# Mutating a helical minibinder against a bacterial DUF1330 protein

The target was a bacterial DUF1330 domain-containing protein: MATIDPSRESFSQLFVKTAPDKPVTMLNLLRFKEQAEYTPERQETPCTGREAYARYTANALKAVQAAGGIVLWQGRACHALVAPADEVWDDVLLVQYPNAAAFMDMVRSPGYQAFVHHRSAALADARLIAMQQ

The starting design was a 65-residue minibinder: SKNLSPEEQKEYKKEQLKGLVRIHELIERLKEGGLSEEEEQEVKQEIKEIAEKFDLLEFFLDIVN

The site spanned two helical stretches of the target and their adjoining loops. One ran from R8 to K17 and led into a loop containing T18 and P20; the other ran from about A100 to P110. Target F11, F15, V16 and M104 offered hydrophobic surface, while R8, E9, D105 and R108 supplied charges. The binder faced them with its first and third helices.

All structures and effects on binding here were computed, not measured. Each mutant was compared with the parent, meaning the best design up to that point.

## 1. V21R and D62W

Predicted affinity fell with this pair. Binder V21, on helix 1, had rested against target P20 and D21, while D62, on helix 3, sat near the like-charged target E9. Adding a positive charge near one acid and removing a negative charge near another looked reasonable, but the mutant could not be placed reliably. Either bulky replacement may have fitted poorly.

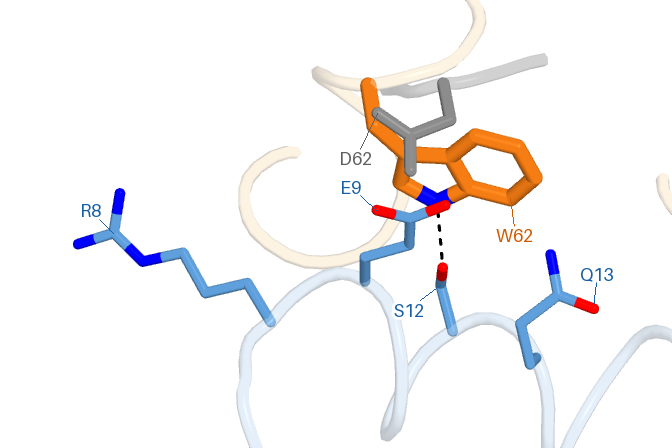
D62W near target R8, E9, S12 and Q13, with the old side chain gray, the new one orange and target residues blue. Here and below, any dashes link polar atoms that lie close in one sampled model; the text follows the consensus of the predictions, so the two can differ.

## 2. L17M

L17M left predicted affinity about the same and was not kept. On helix 1, methionine retained leucine's contacts with target P20 and D21 and also reached N99. Meanwhile binder V21 lost target P20, and binder L56 lost target M104, so gains and losses may have cancelled.

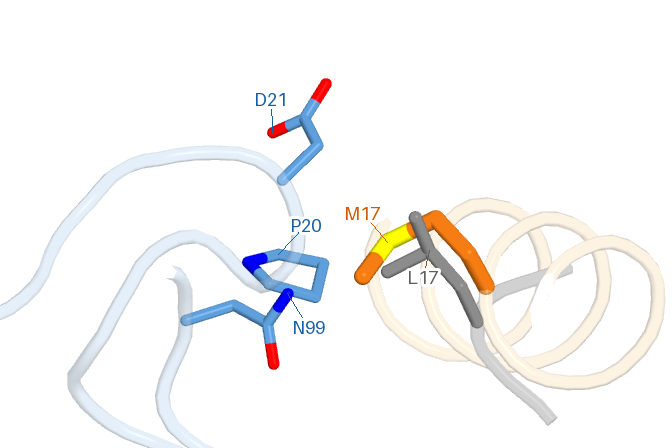
L17M with target P20, D21 and N99.

## 3. E58S and F60H

These helix 3 mutations made predicted affinity fall. In the parent, E58 formed a salt bridge with target R108, and F60 lay against target F15. No dependable binding arrangement emerged for the mutant. Serine lacks the charge and histidine is more polar than phenylalanine, so either could have been responsible.

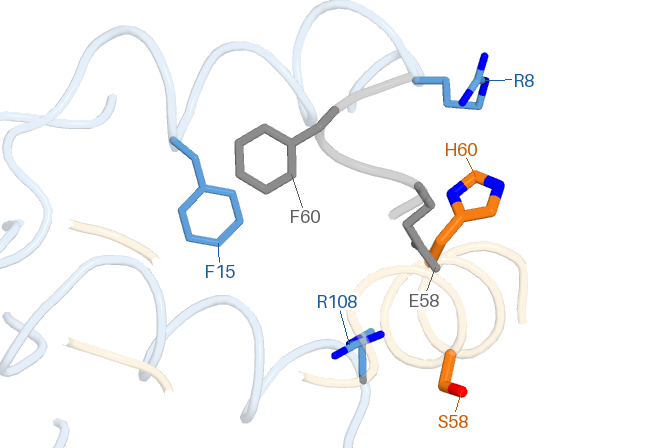
F60H and E58S laid onto the parent's pose, with target R8, F15 and R108.

## 4. Q16L and F59V

Predicted affinity fell here too. Binder Q16 had only grazed target A101, M104 and D105, whereas F59 nestled among target F11, S12, F15, M104 and R108. Valine probably could not fill the ring's space, although the mutant's placement was uncertain and Q16L may have contributed.

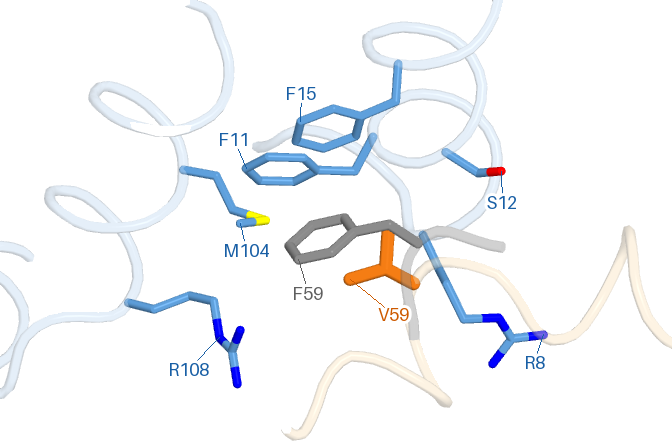
F59V among target R8, F11, S12, F15, M104 and R108.

## 5. L61Y

With L61Y, predicted affinity hardly moved, and the parent stayed. The helix 3 leucine had touched target R8, while tyrosine found no consistent partner. That suggested the original contact was worth little.

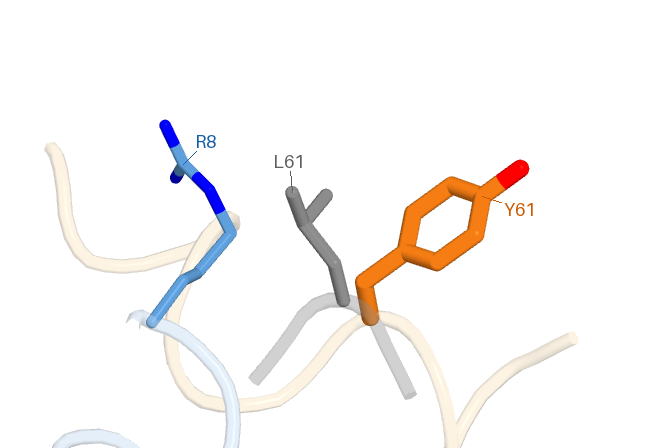
L61Y beside target R8.

## 6. Q16R

Predicted affinity rose sharply with Q16R, and this mutant became the parent. Where glutamine had only brushed the target, arginine reached from helix 1 to form a salt bridge with target D105. Its length and positive charge suit a carboxylate partner, which likely explained the gain. Elsewhere, binder E58 gained a backbone hydrogen bond with target S12, and binder I27 lost contact with target V16.

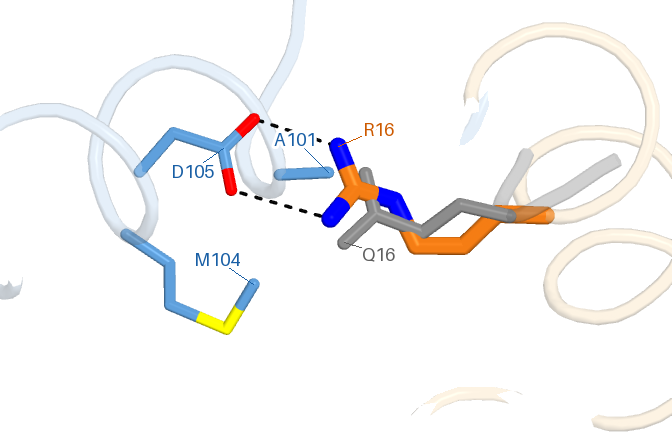
Q16R with target A101, M104 and D105.

## 7. K13H and E25R

This helix 1 pair brought a large fall in predicted affinity. Binder H13 skimmed target D105 much as lysine had, and position 25 made no lasting target contact before or after. The backbone hydrogen bond between binder E58 and target S12 disappeared, but the contacts did not readily explain so large a loss.

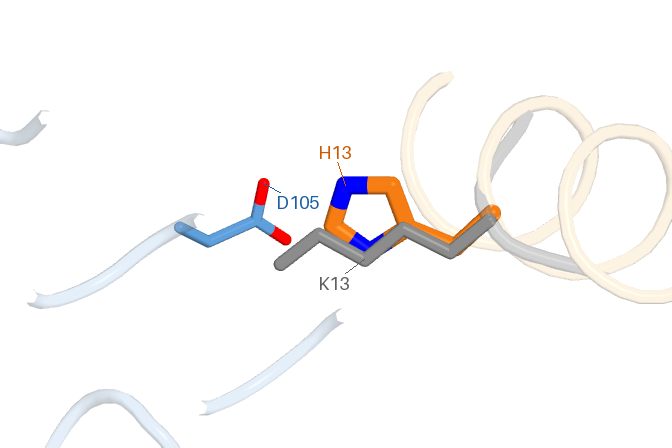
K13H beside target D105.

## 8. R16L and L56I

Predicted affinity fell steeply, and the mutant had no well-defined position on the target. Leucine could not reproduce the salt bridge from binder R16 to target D105, a likely cost given mutant 6. Binder L56 had touched target M104, and the differently branched isoleucine may have disturbed that fit too.

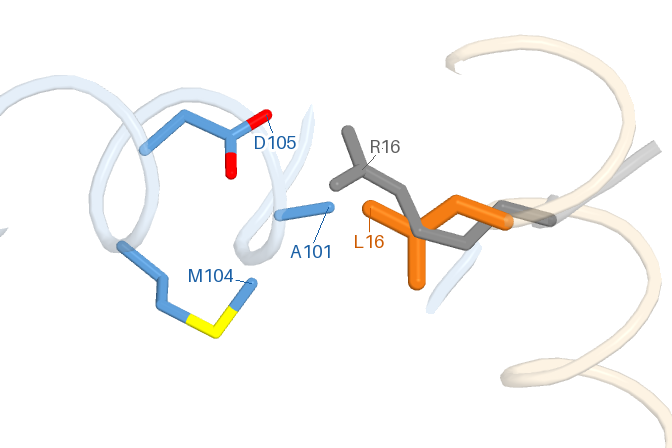
R16L with target A101, M104 and D105.

## 9. K13E and H24D

Two new acids on helix 1 made predicted affinity fall far below the parent's. Binder K13 had been at the fringe of target D105, and H24 against target P20. The mutant sat differently: E13 formed a salt bridge with target R42 while approaching the like-charged target E41, and D24 met target P110. The added negative charge may have disfavored the original arrangement near target D105.

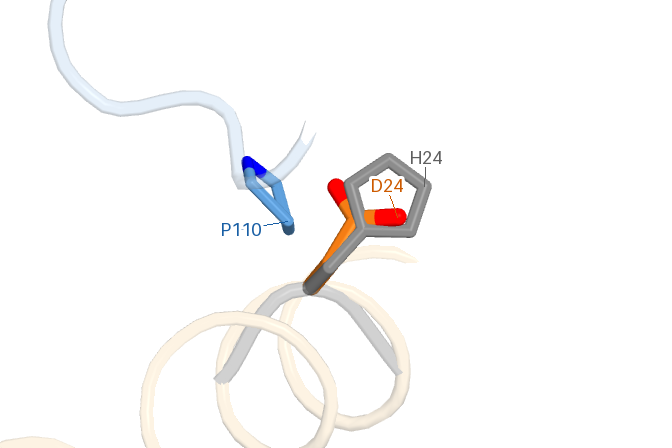
H24D with target P110, the parent laid onto the new pose.

## 10. L17F and E58Y

Predicted affinity fell heavily with these aromatic replacements. Binder F17 kept contact with target D21 but not P20. Y58 gave up the salt bridge to target R108 and the backbone hydrogen bond with target S12 for packing and a backbone hydrogen bond at target R8.

Binder V21 also lost target P20 and D21, and binder D55 lost its backbone hydrogen bond with target R108. A new salt bridge from binder K13 to target D105 and a contact from binder H24 to target A19 apparently did not compensate.

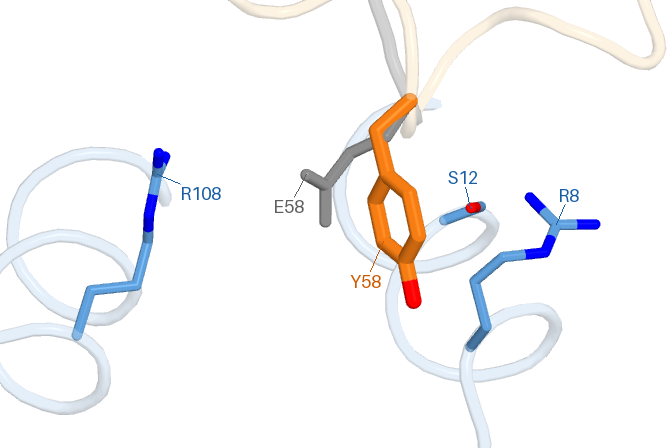
E58Y with target R8, S12 and R108.

## 11. V21Y

V21Y caused a fall in predicted affinity. Tyrosine touched target P20 and D21 just as valine had, so the contacts offered no clear reason. The larger ring may have fitted less comfortably against this loop.

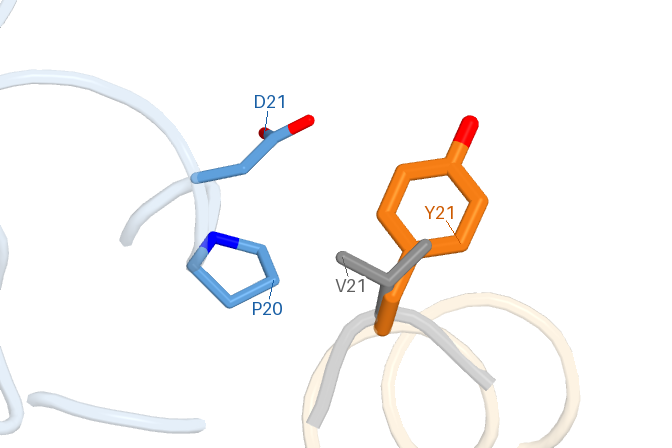
V21Y with target P20 and D21.

## 12. F59H and F60V

Replacing both helix 3 phenylalanines made predicted affinity fall sharply. Binder F59 had contacted target F11, S12, F15, M104 and R108, while F60 covered target F15 and V16. The mutant gave no trustworthy complex. As in mutants 3 and 4, smaller or more polar side chains probably covered this hydrophobic patch poorly, though neither ring was ever changed alone.

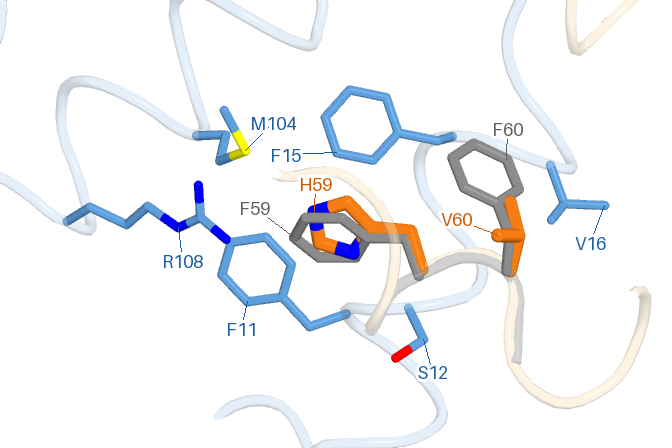
F59H and F60V laid onto the parent's pose, with target F11, S12, F15, V16, M104 and R108.

## 13. K13H and E28Q

Predicted affinity rose greatly, and both mutations joined Q16R in the new parent. Binder E28 had lacked a stable target contact, but Q28 hydrogen-bonded to the backbone of target F15, V16 and T18 and leaned on P20. Unlike glutamate, glutamine can donate hydrogen bonds, which suits the carbonyls exposed at a helix end. Binder H13 lay against target P110 instead of grazing D105.

The binder also shifted. R16 added packing against target R108 and hydrogen bonds to the backbone of target D105 and R108, while L17 left target D21, and V21 left target P20 and D21. Because K13H also appeared in mutant 7, E28Q was the tempting explanation, but neither mutation was isolated.

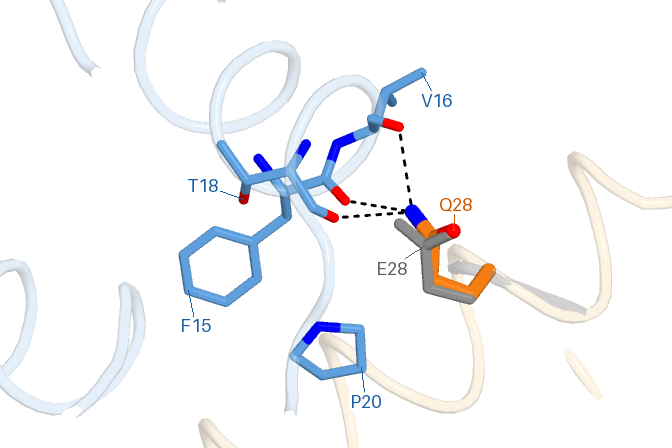
E28Q with target F15, V16, T18 and P20, the earlier binder laid onto the new pose.

## 14. I23L

Predicted affinity held roughly level, so I23 stayed. Both isomers reached from helix 1 to target F15, suggesting that this hydrophobic contact tolerated either branching pattern.

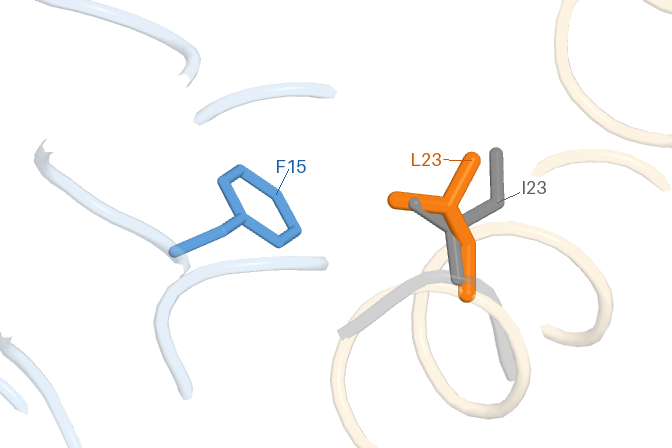
I23L beside target F15.

## 15. I27L and D62R

A large fall in predicted affinity followed these mutations. Binder D62 had hydrogen-bonded to target S12 despite the nearby target E9; arginine formed a salt bridge with E9 instead. Binder L27 kept target V16 but lost F15. In addition, binder I23 lost target F15, binder K31 lost its packing against target V16, and binder R16 lost its hydrogen bond to the target R108 backbone. These losses seemed to outweigh the new charge pair.

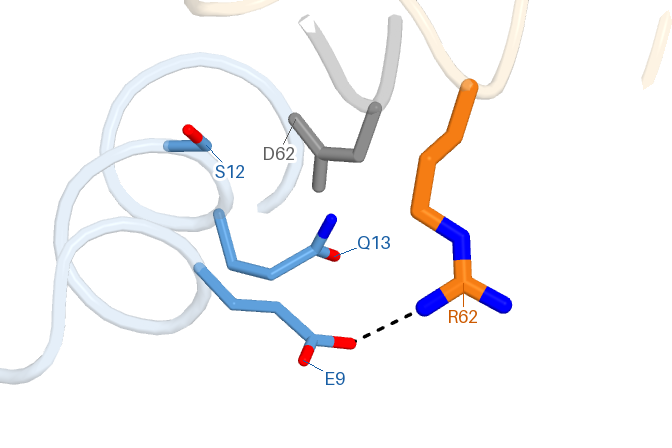
D62R with target E9, S12 and Q13.

## 16. R16Y and Q28D

Predicted affinity fell steeply, with no convincing placement for the mutant. Binder R16 had engaged target D105 and R108, and Q28 the backbone of target F15, V16 and T18. Tyrosine lacks arginine's charge, and aspartate is shorter than glutamine and lacks its donor group, so both anchors may have been lost.

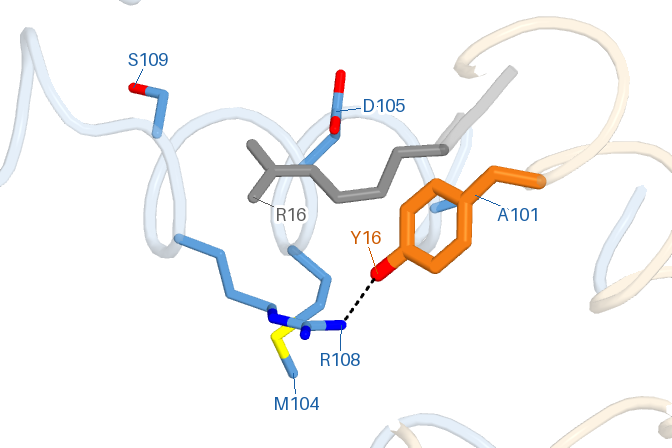
R16Y with target A101, M104, D105, R108 and S109.

## The design and its interface

The best design was mutant 13, carrying K13H, Q16R and E28Q, with a confidently modelled interface and predicted affinity far above the start: SKNLSPEEQKEYHKERLKGLVRIHELIQRLKEGGLSEEEEQEVKQEIKEIAEKFDLLEFFLDIVN

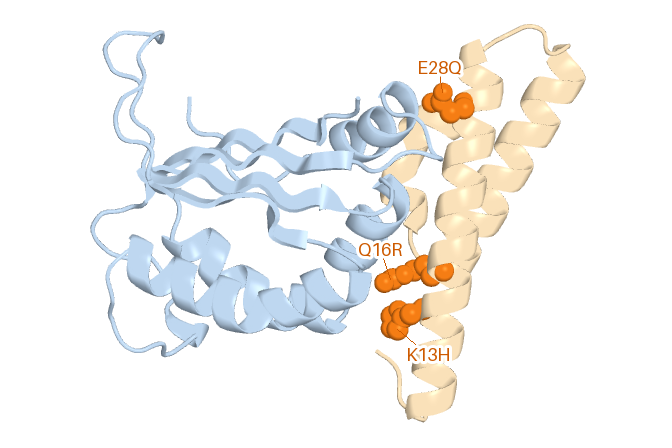
The final complex, with the target pale blue, the binder pale orange and the side chains changed by K13H, Q16R and E28Q as orange spheres.

The predictions favored a hydrophobic center flanked by polar anchors. Binder F59 and F60 supplied aromatic rings for the patch around target F11, F15 and M104, supported by aliphatic L20, I23 and I27 on helix 1. The clearest preference was for a long, positive side chain at binder position 16, where arginine paired with target D105. Further along, the favored design used hydrogen-bond donors, H24 and Q28, against the target backbone from F15 to T18. Q28 arrived together with H13, which touched target P110.

The predictions disfavored mutants that replaced either central phenylalanine, removed R16, enlarged binder position 21 or put aspartate at 24 or 28, though most of that evidence came from paired mutations. They also argued against gaining a salt bridge at the expense of existing packing and backbone hydrogen bonds.